A nanobody against a Pseudonocardia transthyretin-like protein

The target is a transthyretin/hydroxyisourate hydrolase domain-containing protein from Pseudonocardia, and the sequence used here may be a single domain of it.

Target sequence: MTLTLRVYDLLHGRPAAEVQARMEYEVDGCWELARVALTDGTGLLTETGPDRHRLPVRIVIDARRYFAAQGVAVTTDEITVDAGTAGPGVSRDVVLQIAPHGYAVWTGHSG

The binder is a 113-residue nanobody (VHH), starting from: DVQLQASGGGSVQAGGSLRLSCVASQNILDFYVVGWYRQVPGSQRERVALIVLDNPTYAGSVEGRFTISRDNAKNSIYLQMNNLKPEDSAVYYCRARGDDDYWGQGTQVTVSS

The two are predicted to dock like this:
Amino acid sequence: MTLTLRVYDLLHGRPAAEVQARMEYEVDGCWELARVALTDGTGLLTETGPDRHRLPVRIVIDARRYFAAQGVAVTTDEITVDAGTAGPGVSRDVVLQIAPHGYAVWTGHSG
Amino acid sequence: DVQLQASGGGSVQAGGSLRLSCVASQNILDFYVVGWYRQVPGSQRERVALIVLDNPTYAGSVEGRFTISRDNAKNSIYLQMNNLKPEDSAVYYCRARGDDDYWGQGTQVTVSS
Repeated sequence: MTLTLRVYDLLHGRPAAEVQARMEYEVDGCWELARVALTDGTGLLTETGPDRHRLPVRIVIDARRYFAAQGVAVTTDEITVDAGTAGPGVSRDVVLQIAPHGYAVWTGHSG
Repeated sequence: DVQLQASGGGSVQAGGSLRLSCVASQNILDFYVVGWYRQVPGSQRERVALIVLDNPTYAGSVEGRFTISRDNAKNSIYLQMNNLKPEDSAVYYCRARGDDDYWGQGTQVTVSS
């Protein structure tokens, strides 16, 4: 299974690098932390794992931390994106565009 | 298909320690979630400790006393149980979750005061 997150900074018109995201899987009705990571210099973060994964997955993005590091105040706190349930051979793609007071998200799959 | 063999249970006095082991019939890296649950007769099976991908998590009642670990070369997951209390007495089940959900047969832990 592959899950990709791409984050774009609408305020500065560039990829959003070093955006903190935590990946959580739903286990027994509760969201459990699996990994914390940062987007790279192109705004990309990739989570890879066994193709046998069937757990619901979500990504929580800390847009406040990103903009605060640049001296920009925001009203958006955390952004939660349900990435769905990946099956064998299925990739999930999340494209996130962030601004200080809003965001837009697109989800899809390739595979 | 996938089989999980749990062992290491037994009787111990309060304050004692036990180490549970669970051996899988295939590579445990094929599972995103591995861990331990326990069940007291008349109650639902409850979560004790999980490794979600690479992140261990614990029920609040066992945090600081129990440690979950795995040995990928031996296809095994472990539960080190320290400072055991009578309320820890239960049947302990290991679990591996991927496409399907697999459970071990259980191993009894009895803690006497």

The site on the target takes in strand residues M23, Y25, V27, E32 to V36 and P50, along with loop residues D28 and R52 to L55. It mixes nonpolar surface with acidic and basic side chains. Numbering is sequential along each chain and follows no antibody scheme.

At the start, the binder's CDR1 meets target Y25, V27, P50 and R52, while CDR2 lies against target Y25 and the strand from E32 to R35. Binder framework residues Y37 and R47, with R95 of CDR3, gather around target D28. Each round mutates the baseline, meaning the best design so far, and is compared with it. Every structure, and every gain, loss or tie, is a computational estimate rather than a measurement.

Round 1 is V52->F in CDR2. Taken alone, this variant is predicted to bind far less tightly than the baseline. Binder V52 rests against target Y25, E32 and A34, and with phenylalanine there the nanobody cannot be placed reliably. The likely reason is that a space suited to a small branched side chain has no room for a ring.

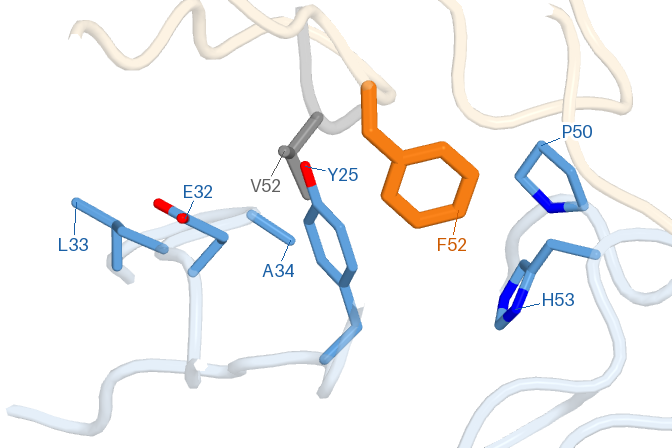
Binder V52->F near target Y25, E32 and A34, with the old side chain gray, the new one orange and target residues blue. Each close-up shows one of several predicted models, with close polar atoms joined by dashes; the description keeps to bonds found in a majority of the models.

Round 2 puts V52->N and T57->H in CDR2 and R95->K in CDR3; predicted affinity falls sharply relative to the baseline. Besides the packing of binder V52, this touches the marginal contact of T57 with target E32 and the salt bridge from R95 to target D28. No dependable complex emerges. Asparagine brings a polar amide into a packed position, and lysine lacks arginine's forked hydrogen-bonding group, but the effects cannot be separated.

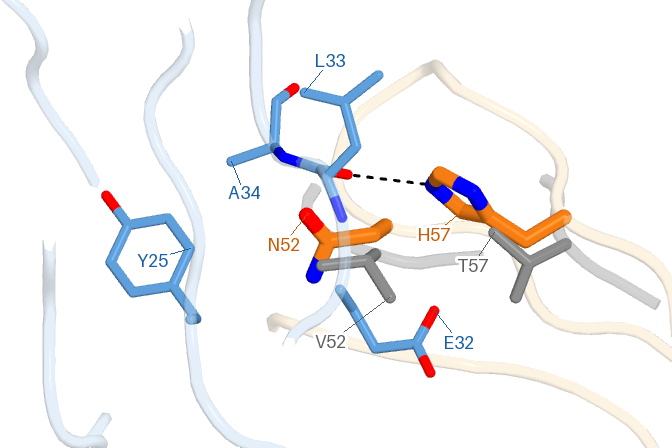
Binder V52->N and T57->H beside target Y25, E32, L33 and A34.

Round 3 combines V33->S in CDR1, N55->D in CDR2 and D99->H in CDR3. The predicted affinity conferred by this set trails the baseline's by a wide margin. In the baseline, binder V33 leans on target V27, N55 hydrogen bonds to the backbone of target L33 and lies against L33 and A34, and D99 only grazes target R52 to R54. The variant's position is uncertain, so lost nonpolar contact at 33 and a poorly placed charge at 55 remain guesses.

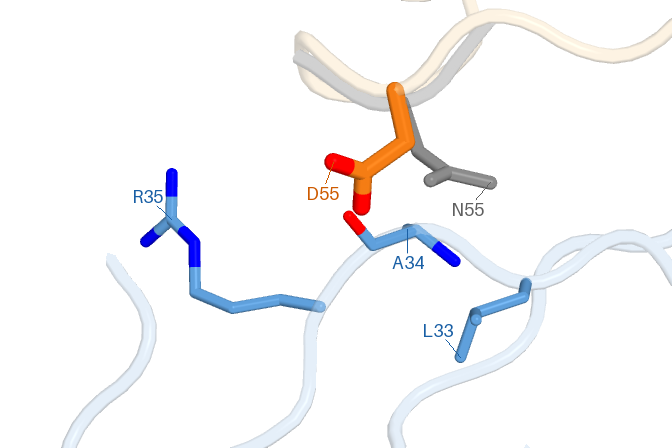
Binder N55->D, laid onto the earlier design's pose, beside target L33, A34 and R35.

Round 4 is Q26->E in CDR1 with V52->F and R95->K. Taken together, these are expected to bind the target much less tightly than the baseline. Binder Q26 only brushes target R52, whereas V52 and R95 are part of the interface proper, and the variant has no trustworthy binding geometry. V52->F is damaging alone and could account for the result, so little is learned about the other two.

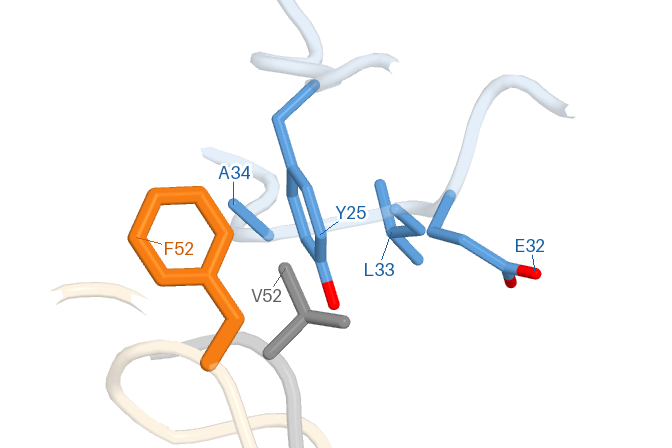
Binder V52->F among target Y25, E32, L33 and A34.

Round 5 puts L29->D and Y32->N in CDR1 and R97->F in CDR3; predicted affinity increases relative to the baseline. Binder Y32 lies against target Y25 and P50, while the smaller N32 hydrogen bonds to Y25 and H53 and sits against P50 and H53. Binder R97 hardly reaches target D28, but F97 covers target V27 and L55. Binder position 29 skims target P50 either way.

Nearby, binder V33 gains contact with target Y25, and binder L50 with target V27. This suggests a closer fit over the nonpolar patch, although no single mutation can take the credit. All three are carried forward.

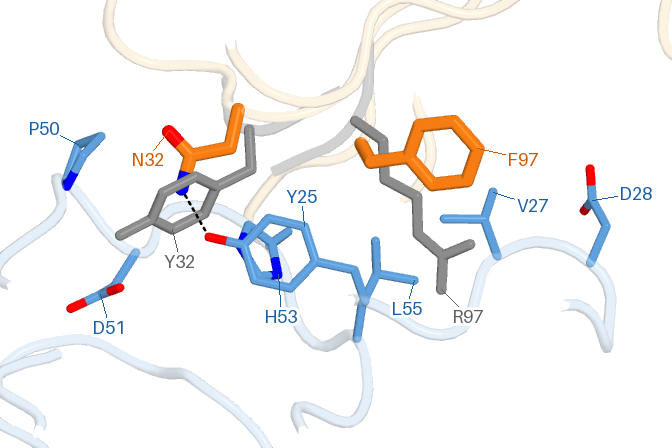
Binder Y32->N and R97->F with target Y25, V27, D28, P50, H53 and L55.

Round 6 applies V52->F to the new baseline. The computed affinity it confers falls far short of the baseline's. Valine's fit against target Y25, E32 and A34 again gives way to an unreliable complex, so the changes in CDR1 and CDR3 apparently open no extra room here.

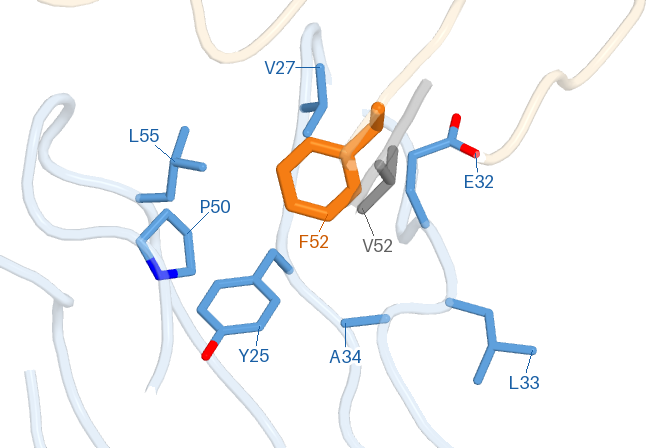
Binder V52->F with target Y25, V27, E32 and A34.

Round 7 is D99->E in CDR3. On its own, this variant is predicted to bind about as tightly as the baseline. By now binder D99 has a backbone-to-backbone hydrogen bond and a salt bridge with target R52. Glutamate keeps both and adds a backbone hydrogen bond to target R54, with no evident benefit. Either acid seems to serve beside this basic loop, and D99 stays.

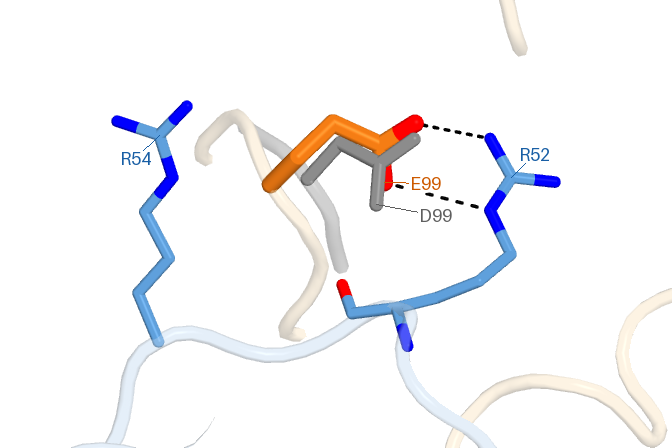
Binder D99->E next to target R52 and R54.

Round 8 puts D29->E and F31->P in CDR1 and N55->S in CDR2; modelled affinity decreases relative to the baseline. Binder position 29 loses its faint contact with target P50, and proline gives up the packing of F31 against target R52. Binder S55 keeps the hydrogen bond that N55 now makes to the backbone of target A34, and adds contact with L33 and A34. The visible losses are in CDR1, where proline may also distort the loop, but its role is not isolated.

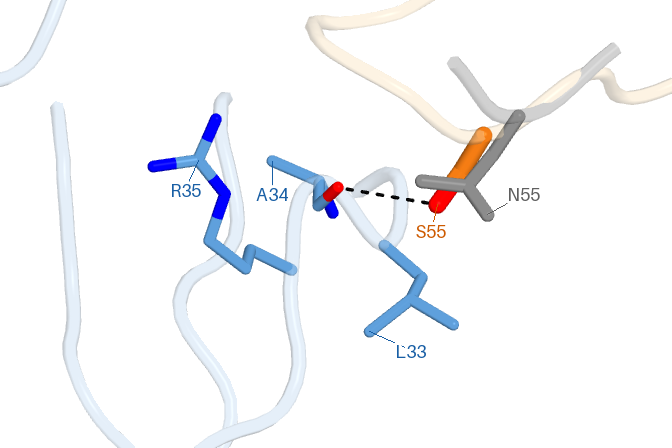
Binder N55->S along target L33, A34 and R35.

Round 9 is N55->F. The predicted affinity conferred by this mutation exceeds that of the baseline. Asparagine's hydrogen bond to the backbone of target A34 is traded for a ring lying across target L33, A34, R35 and V36. Neighbouring binder D54 meanwhile gains a backbone-to-backbone hydrogen bond with A34. More of the strand is covered while its backbone still has a partner, which probably explains the gain. F55 joins the baseline.

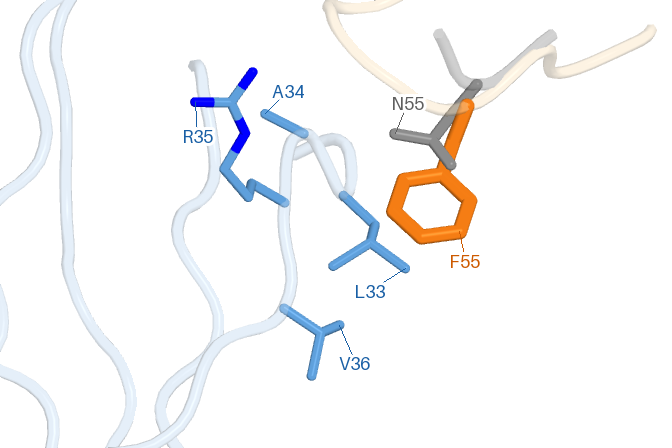
Binder N55->F along target L33, A34, R35 and V36.

Round 10 is F31->Y, D54->E and F97->D, one in each CDR. As a set, they are predicted to bind far less tightly than the baseline. Binder Y31 still rests on target R52. Binder E54 keeps the salt bridge to target R35, but loses its packing there and the backbone bond with A34. Binder D97 leaves target V27 and scarcely reaches H53 and L55.

Binder V33 and L53 also lose contact with target Y25 and R35, respectively. New polar links from binder D30 to target R52 and from binder N32 to target H53 do not make up the difference. Swapping a ring for a charge on the nonpolar patch is a plausible cause, though the longer acid at 54 may contribute.

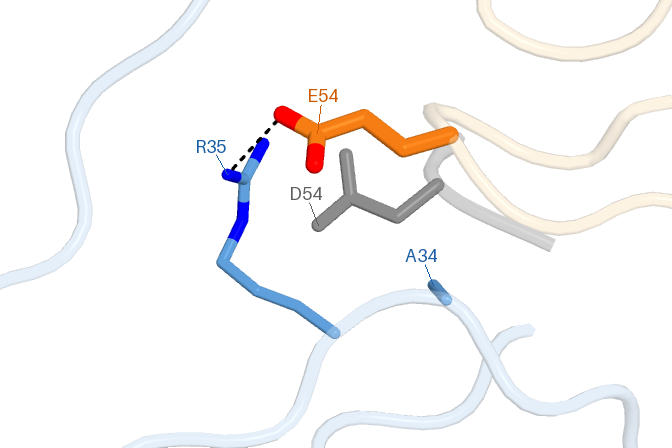
Binder D54->E beside target A34 and R35.

Round 11 puts T57->K in CDR2; predicted affinity drops relative to the baseline. Threonine only grazes target E32, whereas lysine lies against it and forms a salt bridge. Binder N32 gains a hydrogen bond to target H53, and binder F55 loses contact with target V36. The contacts do not clearly explain the drop, though an exposed salt bridge may be worth less than the packing lost.

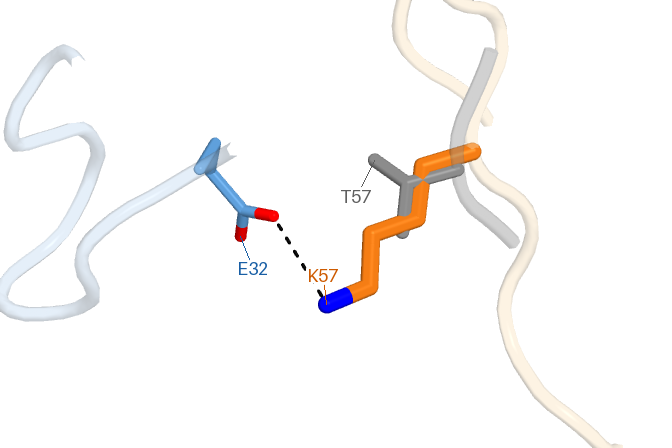
Binder T57->K next to target E32.

Round 12 combines V52->W, T57->N and F97->K. The expected affinity lies far below the baseline's. The mutations replace binder V52 against target Y25, E32 and A34, the peripheral T57, and F97 against target V27, and no credible arrangement of the complex results. Tryptophan is bulkier still than phenylalanine, and lysine brings charge to a nonpolar contact, so either could be responsible.

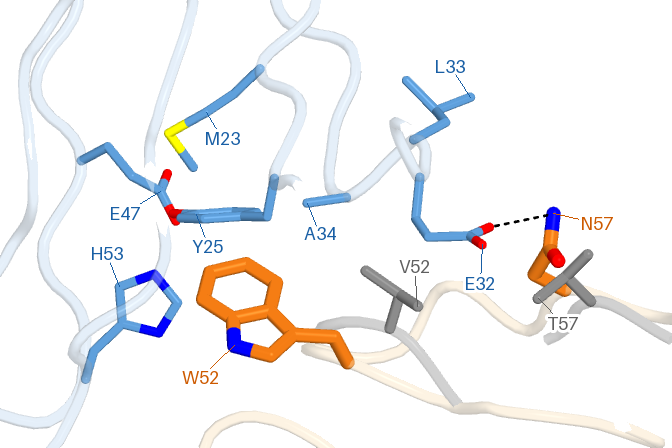
Binder V52->W and T57->N near target Y25, E32, L33 and A34.

Round 13 is N32->W in CDR1. Taken alone, this variant is modelled as binding much less tightly than the baseline. Binder N32 both touches and hydrogen bonds to target Y25. Tryptophan spreads over target Y25, G49 and P50 and makes a backbone hydrogen bond to H53, but the bond to Y25 disappears. Binder V33 also loses target Y25, and binder F55 loses target V36. The large ring seems to gain local contact at the expense of the wider fit.

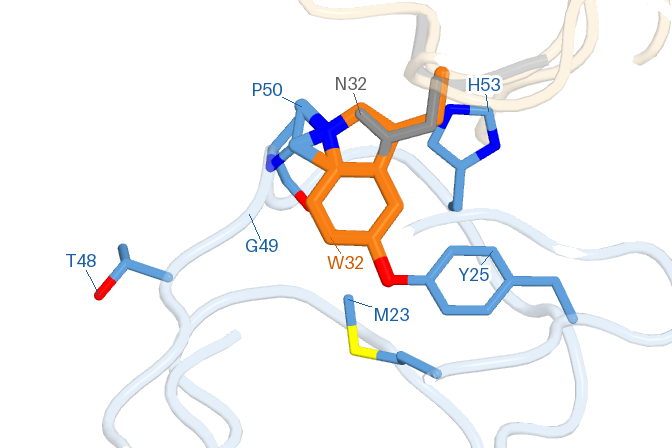
Binder N32->W among target Y25, G49, P50 and H53.

Round 14 puts T57->V in CDR2 and G98->Y and Y102->F in CDR3; computed affinity decreases steeply relative to the baseline. The original binder residues make only glancing contacts: T57 with target E32, G98 with target R52 and R54, and Y102 with target R52. The variant cannot be positioned with confidence, and such light contacts do not explain why. Glycine may permit a loop shape that tyrosine cannot adopt.

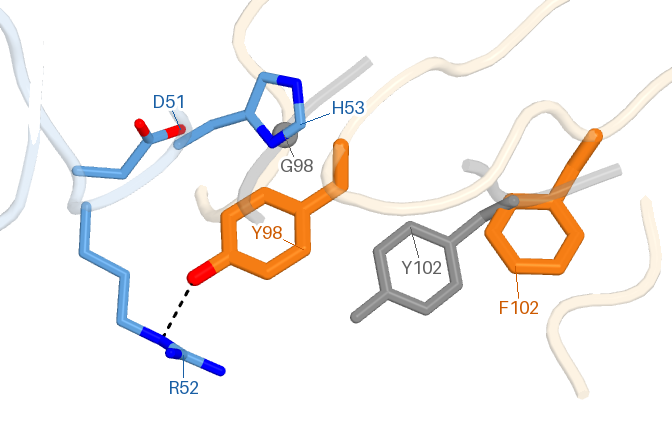
Binder G98->Y and Y102->F near target D51, R52 and H53.

Round 15 combines D30->Q in CDR1, P56->T in CDR2 and Y102->I in CDR3. The predicted affinity they confer surpasses the baseline's. Binder Q30 keeps aspartate's packing against target R52 and adds a hydrogen bond to it, while binder D99 loses its salt bridge to that arginine. Before and after, binder position 56 has no persistent target contact, and position 102 only brushes R52. The longer, neutral amide may help, but so may indirect changes in loop shape. All three enter the baseline.

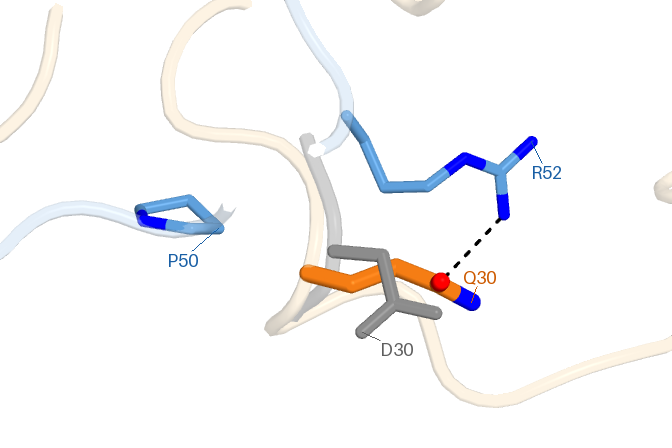
Binder D30->Q beside target P50 and R52.

Round 16 is V33->A in CDR1. By itself, this variant is expected to bind less tightly than the baseline. Binder V33 nestles among target Y25, V27 and L55, whereas alanine just reaches L55. Binder L50 gains contact with target E32, but binder R47 loses its hydrogen bond to the backbone of target V27, and binder L53 parts from target R35. Alanine appears too small to fill this spot.

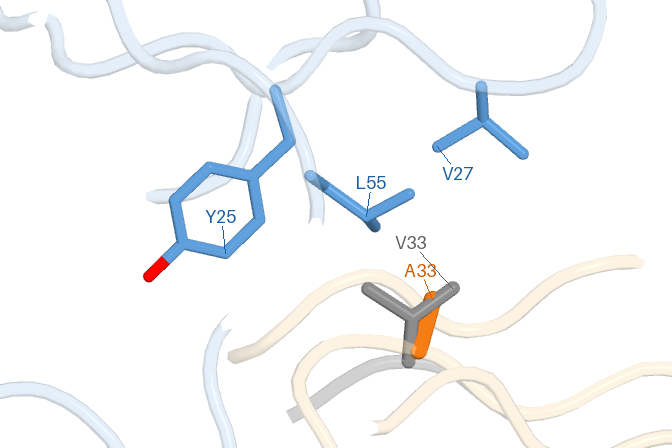
Binder V33->A facing target Y25, V27 and L55.

Round 17 puts V33->E on the binder; predicted affinity is greatly reduced relative to the baseline. Valine's contacts with target Y25, V27 and L55 give way to a complex too uncertain to interpret. Burying a carboxylate among those side chains would be costly, which fits a larger loss than with alanine.

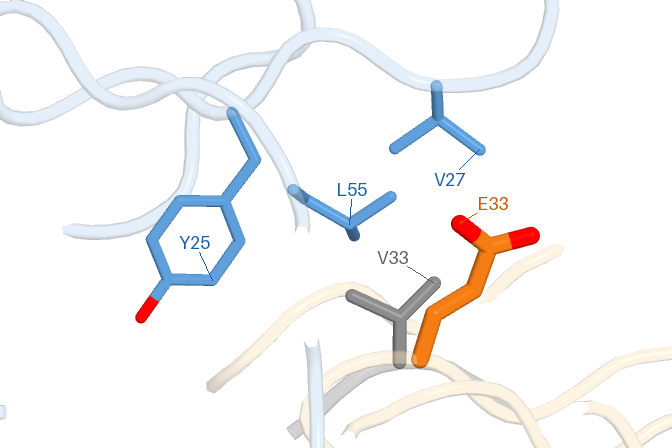
Binder V33->E, laid onto the earlier design's pose, facing target Y25, V27 and L55.

The best design overall comes from round 15 and carries L29->D, D30->Q, Y32->N, N55->F, P56->T, R97->F and Y102->I. Its interface is modelled with confidence, and it is predicted to bind far more tightly than the starting nanobody.

Final sequence: DVQLQASGGGSVQAGGSLRLSCVASQNIDQFNVVGWYRQVPGSQRERVALIVLDFTTYAGSVEGRFTISRDNAKNSIYLQMNNLKPEDSAVYYCRAFGDDDIWGQGTQVTVSS

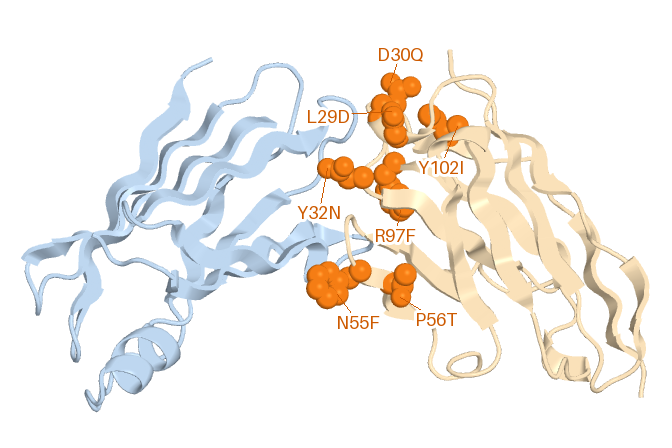
The whole final complex, with the target pale blue, the binder pale orange and side chains that differ from the start as orange spheres.

For this target, the predictions favor closely fitted nonpolar contact over target Y25, V27, L55 and the strand from L33 to V36. On the binder, the clearest evidence supports valines at 33 and 52, phenylalanine at 55, and a small hydrogen-bonding asparagine at 32. Binder L50, L53 and F97 extend the nonpolar surface, though the case for F97 rests on combined mutations.

Around that core, the favored design has Q30 and F31 against target R52, D54 paired with target R35, and either acid at 99 beside the target's basic loop. Binder Y37, R47 and R95 engage target D28, with R47 also reaching E32, but none is tested alone. On the binder, the predictions argue against bulky aromatics at 32 or 52, a smaller or acidic residue at 33, lysine at 57 despite its salt bridge and, less certainly, charge at 97 or proline at 31.